Target, a DUF4327 domain-containing protein from Moorena (possibly a single domain of it): MTQTVTHPMVKLQRHVRSLAESKIIKPSDSLWKIALLYGDEWSYWKQELTEFGFTMQDPISDLLAVEAWDEE

Starting binder, a 120-residue nanobody (VHH): EVQLVESGGGLVQPGGSLTLSCAASGSISGIIFTAWYRQAPGKKRELVAGIQPGGETLYMDSVKGRFTISRDNAKNSVYLQMNSLRAEDTAVYYCAALVQYGRRPVSDYWGQGTLVTVSS

In silico complex, binder last:
Amino acid sequence: MTQTVTHPMVKLQRHVRSLAESKIIKPSDSLWKIALLYGDEWSYWKQELTEFGFTMQDPISDLLAVEAWDEE
Amino acid sequence: EVQLVESGGGLVQPGGSLTLSCAASGSISGIIFTAWYRQAPGKKRELVAGIQPGGETLYMDSVKGRFTISRDNAKNSVYLQMNSLRAEDTAVYYCAALVQYGRRPVSDYWGQGTLVTVSS
């Protein structure tokens, strides 16, 4: 493992990708399925996703397609 | 703004069946997903199954093939049919709904929970 600090949303992407690979979710599913899977822990990710301009009806594939979480 | 009323929990033998119900009232037009969660003693709450207003479903592998989630639009209700119950299904089952109106912030609502005990 490298020593780089991982952006928090990259951690979310990794977990979501793993769920899709395990076929628990499909990339065509809406983001609110992630909210349901995270249950009690969703409050943090809900805020972050909204601030980056996602809606809960956007497909999971849109989250997985983000290559950079740069802040301007 | 959304009220969820759960029912159907109880004591059942292994191999038995139960049907849980979740009746929604209030500002229900904004519901984008309704789901069942469960929490066994000493464990984290986990998703069991979920359903979209359009009928698409999601099941965790642990319950796939044994549990069926369904909806009745006329009654604004969601059901969890639980078959082939096992001791490890013992938990408090919670109904939850996610609500979003347009691009407003997402709100989540939870029922009080209903206890399911699978024991001989």

The site on the target comprised helical residues W32, K33, A35, L36, L37, W42, K46, Q47 and T50, and loop residues I24, I25, D29, G39, D40, E41, M56 and Q57. Numbering runs sequentially along each chain and follows no antibody scheme. Every structure and every effect on binding described here was computed, not measured in an experiment.

Trial 1 introduced Q52N/V106P into the starting binder and came out ahead in the prediction. The start could not be placed reliably on the target, but this variant could. N52, in CDR2, lay against target W32, while P106, in CDR3, rested on target K46 and formed a backbone hydrogen bond to it. The shorter amide may have fitted better beside the tryptophan, and proline may have stiffened the loop, but their contributions were not separated. Both changes were carried forward as the running best.

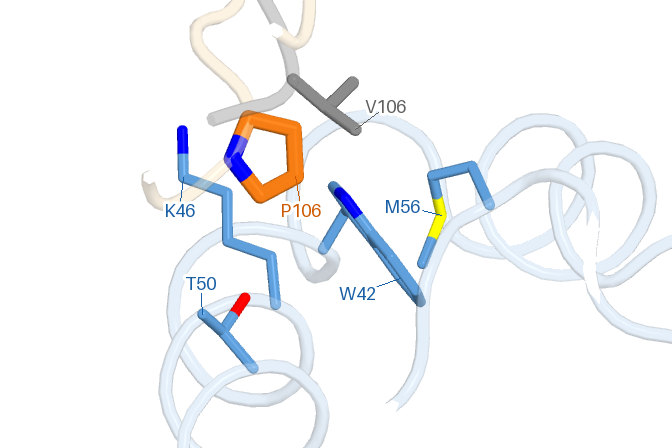
V106P beside target W42, K46, T50 and M56, with the old side chain gray, the new one orange and target residues blue. Each close-up shows one of several predicted models, with close polar atoms joined by dashes; the text goes by what most predictions agree on, which may be fewer bonds.

Trial 2, E56L/L58F in CDR2, was computed to be strongly unfavorable. Binder E56 had contacted target W32 and formed a salt bridge with K33, despite lying near the like-charged D29. Binder L58 had packed against target K33, L36 and L37. The variant had no dependable pose, perhaps because it lost the charge pair, crowded the helix with a phenyl ring, or both.

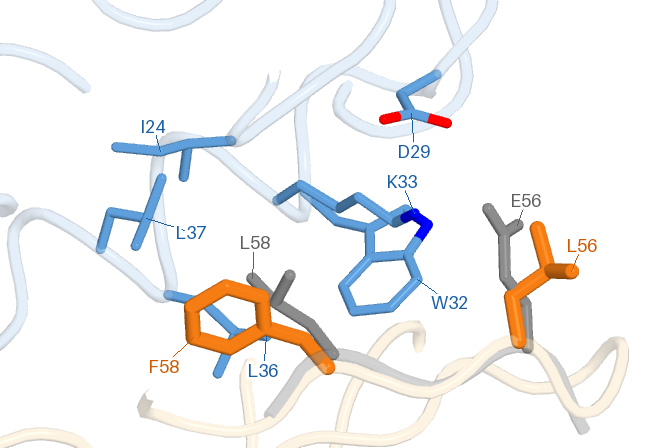
E56L/L58F laid onto the earlier pose, with target I24, D29, W32, K33, L36 and L37.

In trial 3, the single CDR3 change D108L fell far behind in the prediction. Binder D108 had formed a salt bridge with target K46, which leucine cannot do, and the variant's placement became uncertain. In this background, the loop apparently relied on a polar partner for that lysine.

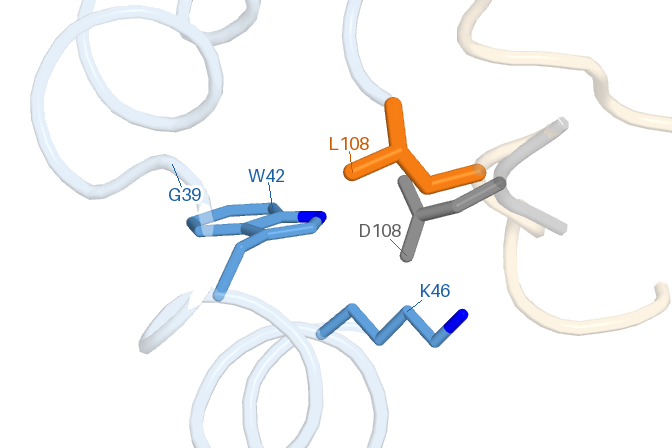
D108L laid onto the earlier pose, with target G39, W42 and K46.

Trial 4 combined F33L/Q100M and also came out far behind. In CDR1, F33 had covered target W32, A35 and L36, while Q100 in CDR3 had hydrogen-bonded to the backbone of target M56. Methionine lacks the amide for that bond, and leucine presents a different shape to the helix. With no reliable complex to inspect, neither change could be singled out.

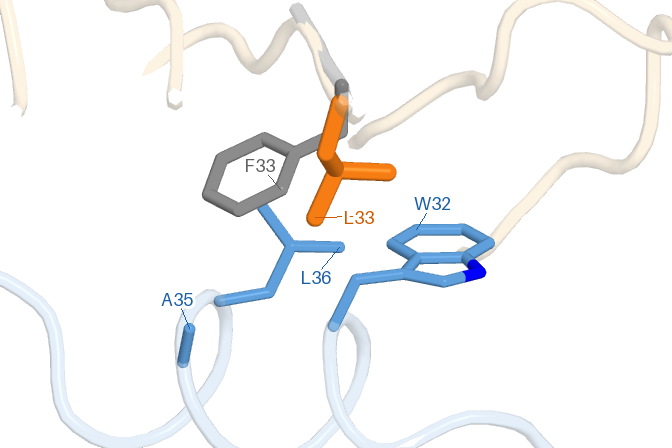
F33L overlaid on the earlier pose, near target W32, A35 and L36.

For trial 5, L98I/R104S in CDR3, the computed effect was strongly unfavorable. Binder L98 had leaned on target M56, whereas R104 had only grazed target T50. The variant found no clear binding position. Isoleucine branches closer to the backbone than leucine and may have disturbed the packing, although removal of the arginine could also have mattered.

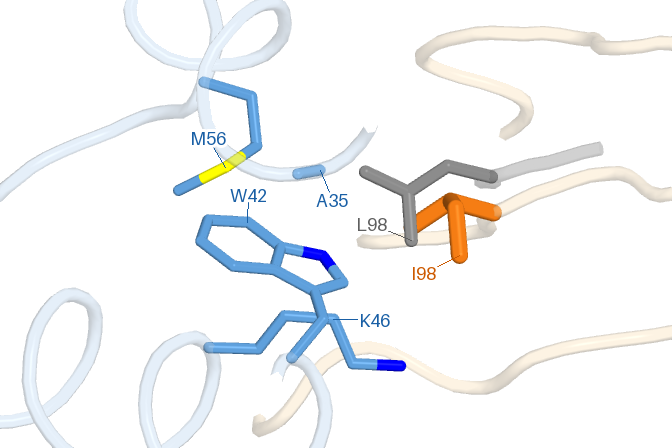
L98I with target A35, W42, K46 and M56.

Trial 6, I32L/R104G, came out behind the running best. The CDR1 residue I32 had touched both W32 and M56 of the target, while binder R104 had been peripheral. No trustworthy pose remained. Leucine keeps the hydrophobicity of isoleucine but alters its shape, and glycine may have loosened CDR3, so either could have contributed.

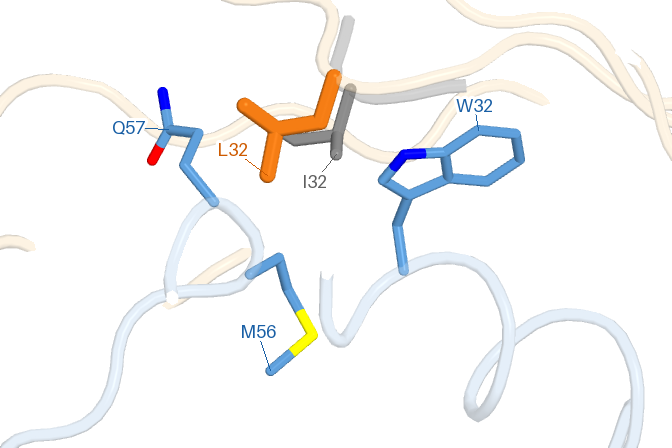
I32L with target W32, M56 and Q57.

F33Y/G50F, in trial 7, was computed to be unfavorable by a wide margin. Binder F33 had sat against target W32, A35 and L36, and G50 in CDR2 had just reached the same L36. Adding a hydroxyl at one position and an entire ring at the other plausibly overfilled this region, and the variant could not be positioned with confidence.

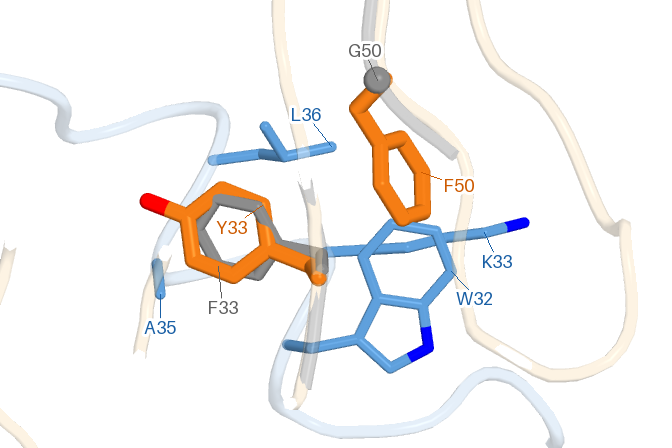
F33Y/G50F laid onto the earlier pose, with target W32, K33, A35 and L36.

Trial 8 tested I32V/P106K, which finished far behind in the prediction. Valine shortened a side chain that had spanned target W32 and M56. Lysine replaced the proline lying on target K46, freeing the backbone and putting one positive charge near another. Either effect could explain why the variant lacked a well-defined pose.

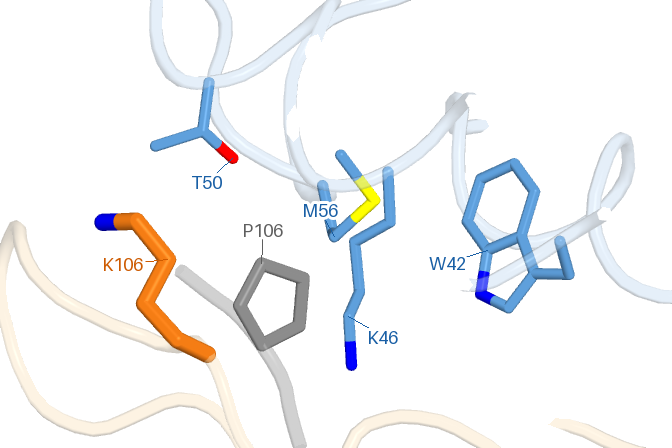
P106K with target W42, K46, T50 and M56.

Trial 9, E56F/P106D, was likewise computed to be strongly unfavorable. Phenylalanine removed the binder's acidic partner for target K33. Aspartate might in principle have paired with target K46, where the proline had rested, but no reliable complex emerged to support such a pairing.

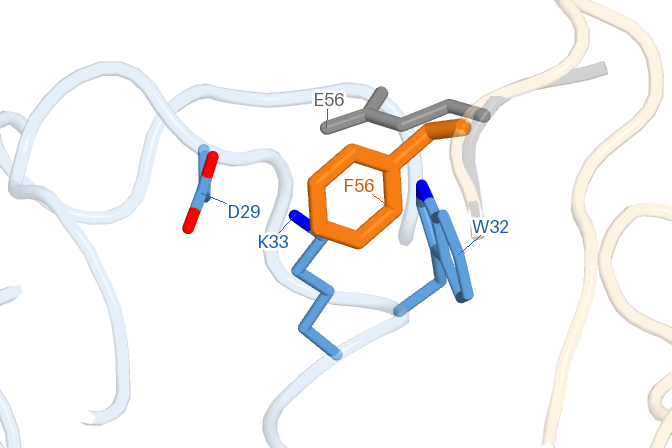
E56F overlaid on the earlier pose, near target D29, W32 and K33.

In trial 10, the CDR2 pair G50L/E56F came out far behind. The salt bridge to target K33 was again given up, this time with added bulk where glycine had lightly touched target L36, and the binding mode was unresolved. The result was consistent with a preference for an acid at binder position 56 and little bulk at 50, although neither change was tested alone.

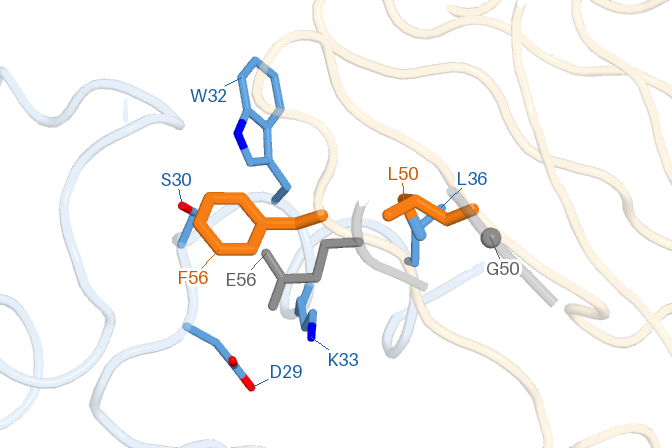
G50L/E56F with target D29, S30, W32, K33 and L36.

The prediction for trial 11, I32L/S107F, was strongly unfavorable. The binder's contact with target W32 and M56 was reshaped as in trial 6, and a small CDR3 serine at the edge of target K46 became a large aromatic residue. No dependable pose resulted. Both variants carrying I32L had fallen behind, but each had a second change that could have been responsible.

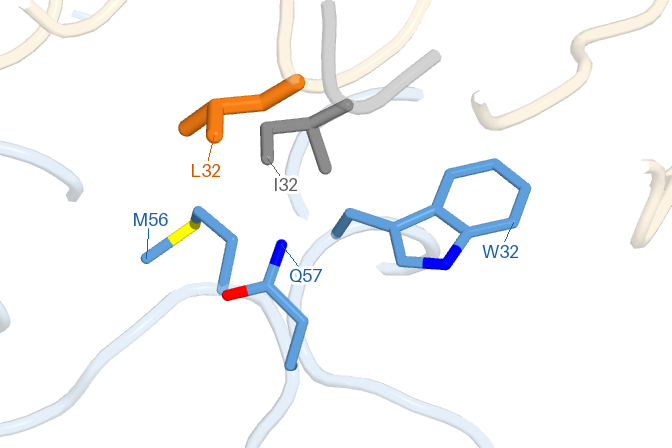
I32L beside target W32, M56 and Q57.

Trial 12, L98Y/R104S, trailed the running best by a large margin in the prediction. Tyrosine may have been too bulky for the place that leucine had occupied against target M56, and the variant's placement was uncertain. Because R104S was shared with trial 5, a role for the arginine could not be excluded, despite its marginal contact with target T50.

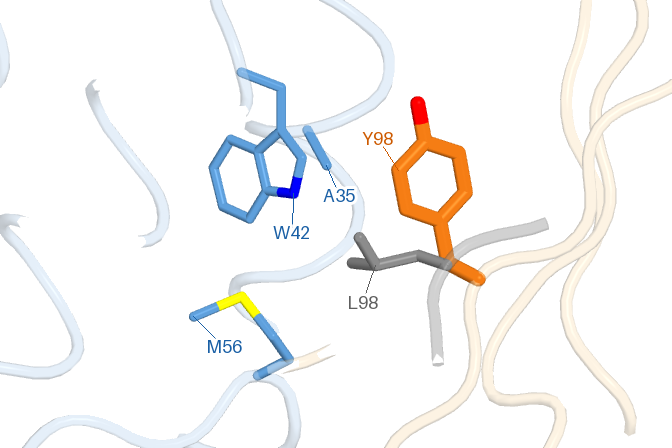
L98Y with target A35, W42 and M56.

I51V, in trial 13, was computed to be about neutral. Both isoleucine and valine at this CDR2 position only brushed target W32, so the lost methylene group probably contributed little to the interface. The change was not kept, and the trial 1 design remained the running best.

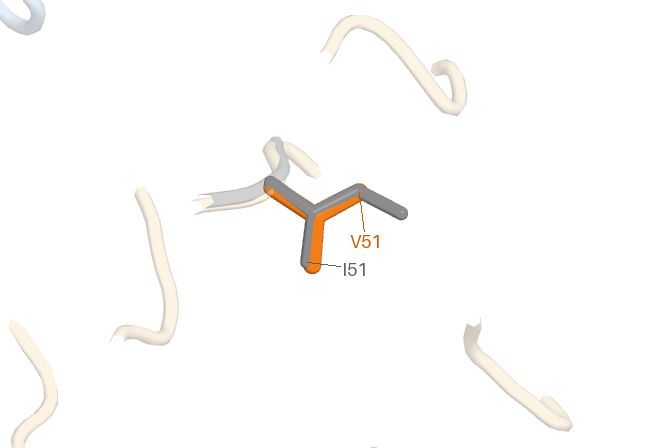
I51V, with no target residue close enough to be drawn.

Trial 14, F33A in CDR1, was computed to be favorable. Phenylalanine had contacted target W32, A35 and L36, and alanine retained W32 and L36. Elsewhere, binder L98 gained a contact with target W32 and binder P106 gained one with target M56, while binder L58 lost its contact with target L36. Removing the ring apparently let CDR3 settle more closely onto the hydrophobic surface. The variant became the running best.

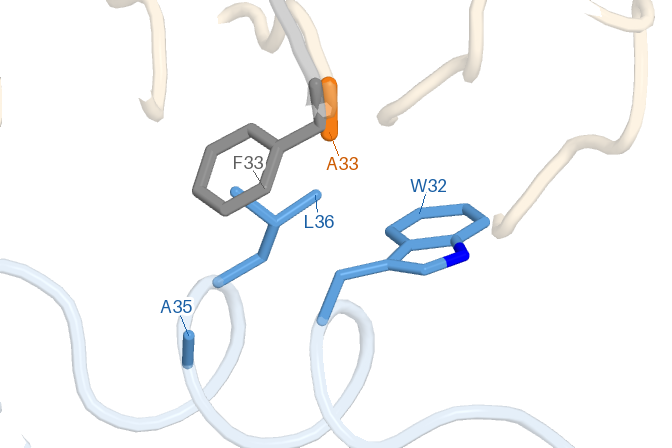
F33A with target W32, A35 and L36.

In trial 15, R103I in CDR3 came out behind. The arginine had made only glancing contact with target T50, as the isoleucine did with target S43, but the binder shifted as a whole. Binder L58 moved from target L37 to W32, and binder V99 gained a backbone hydrogen bond to target K46. Meanwhile, framework K44 lost its salt bridge with target E41, and binder L98 left target W32. The cost seemed to arise from this rearrangement more than from the local contact.

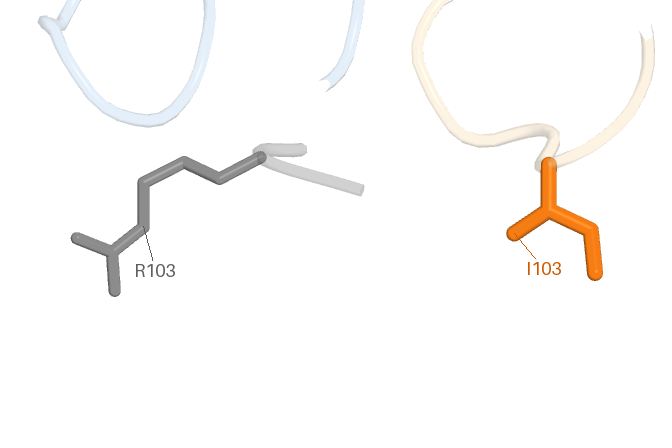
R103I with the old binder laid onto the new pose and no target residue near enough to be drawn.

Trial 16 introduced A35W/L98W, with a strongly unfavorable computed effect. The binder's A35, in CDR1, had faced target L36, and its L98 had nestled among target W32, A35 and M56. Two tryptophans probably exceeded the space in this closely packed region, and the variant had no credible pose.

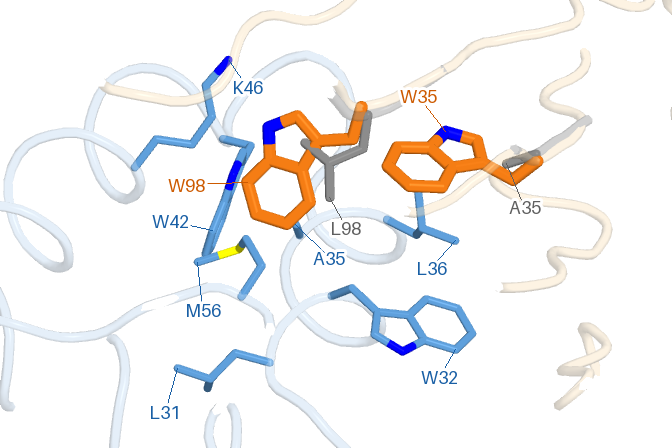
A35W/L98W laid onto the earlier pose, with target L31, W32, A35, L36, W42, K46 and M56.

Trial 17, P106S/D108L in CDR3, came out ahead in the prediction. Binder P106 had touched target K46 and M56 and made a backbone hydrogen bond to K46; the backbone of S106 bonded to target W42 instead. Binder position 108 exchanged its salt bridge with K46 for packing against target G39. The lysine acquired new partners, a contact from binder P105 and a hydrogen bond from binder S107, while binder A33 lost touch with target L36.

D108L alone had been strongly unfavorable in trial 3, so its effect evidently depended on context, which now included F33A and P106S. The new contacts with target K46 may have made the salt bridge dispensable. Both changes entered the running best.

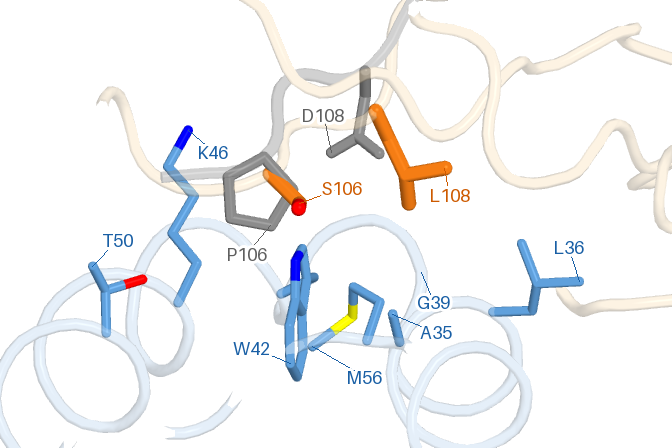
P106S/D108L with target A35, L36, G39, W42, K46, T50 and M56.

Trial 18, L58I/S106P, was computed to be favorable. Binder L58 had by then contacted only target K33, whereas I58 also reached L37. The restored proline kept the backbone hydrogen bond to target W42 and added packing against M56. Each change thus added a nonpolar contact, and either or both may have supplied the gain. The pair was carried forward.

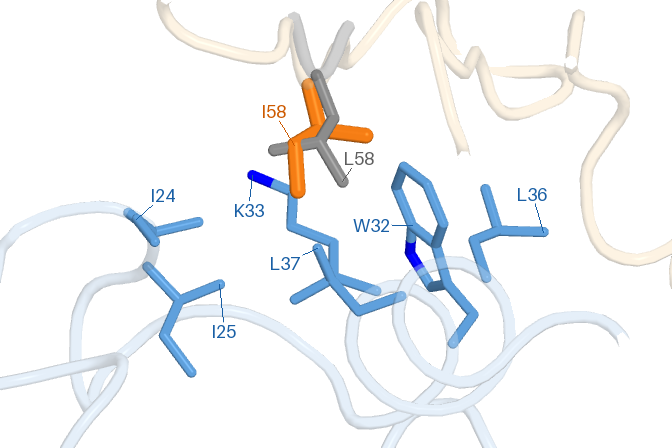
L58I with target I24, I25, W32, K33, L36 and L37.

E56S/L98I, in trial 19, fell behind the running best in the prediction. Serine only skimmed target W32 and K33, losing the glutamate's packing and salt bridge. Isoleucine kept target W32 and A35 but exchanged M56 for L36. Any relief of repulsion from target D29 was apparently too small to offset these losses, and neither change was kept.

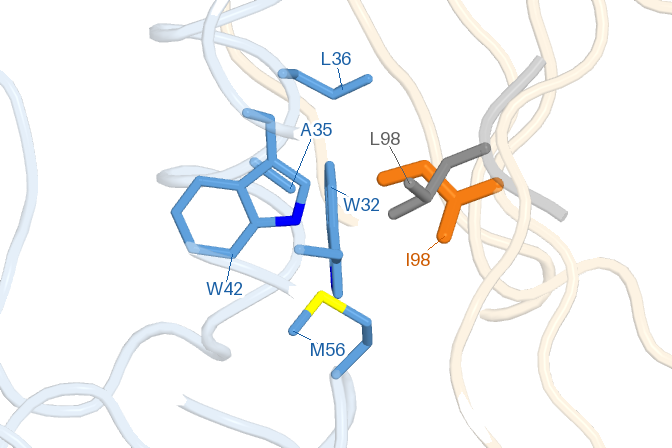
L98I with target W32, A35, L36, W42 and M56.

The best design overall was that of trial 18. It differed from the start by F33A/Q52N/L58I/V106P/D108L, came out far ahead of it in the prediction and had a confidently modelled interface.

Its sequence was: EVQLVESGGGLVQPGGSLTLSCAASGSISGIIATAWYRQAPGKKRELVAGINPGGETIYMDSVKGRFTISRDNAKNSVYLQMNSLRAEDTAVYYCAALVQYGRRPPSLYWGQGTLVTVSS

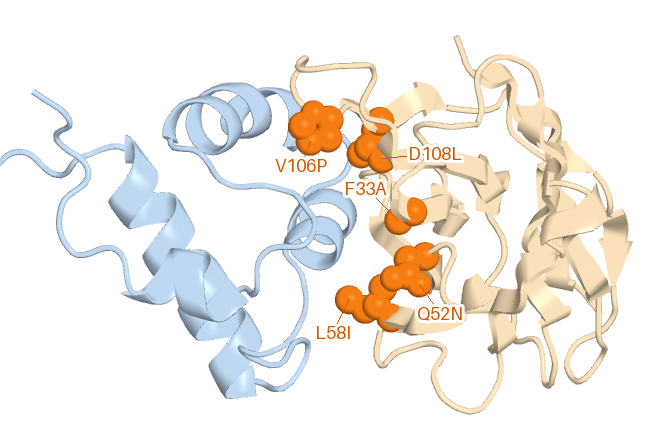
The whole final complex, with the target pale blue, the binder pale orange and side chains that differ from the start as orange spheres.

Against this target, the predictions favored a hydrophobic center built from small and medium side chains. Binder I32 and L98 each spanned target W32 and M56, binder A33 and N52 flanked W32, and binder A35 met target L36. Binder I58, with framework L47 and M60, covered target L37. The framework also contributed Y37, hydrogen-bonded to the backbone of target L36, and W110, lying against target D40. Complementary charges surrounded this center: binder E56 paired with target K33, and binder K44 and R45 with target E41 and D40, respectively. The framework positions were never varied, so their roles rested on the modelled contacts alone.

In CDR3, the favored arrangement placed P105 against target K46, Q47 and T50, and P106 against target M56 with its backbone bonded to W42. Target K46 had a polar partner in every design that came out ahead, first binder D108 and later S107, and leucine at 108 was favored only in designs with that replacement contact. The predictions argued against added bulk at binder positions 35, 50 and 98, reshaping I32 and removing the acid at 56, although all of that evidence came from paired changes. Single changes showed that alanine was preferred to phenylalanine at 33, and that replacing even the peripheral R103 with isoleucine could shift the whole modelled interface unfavorably.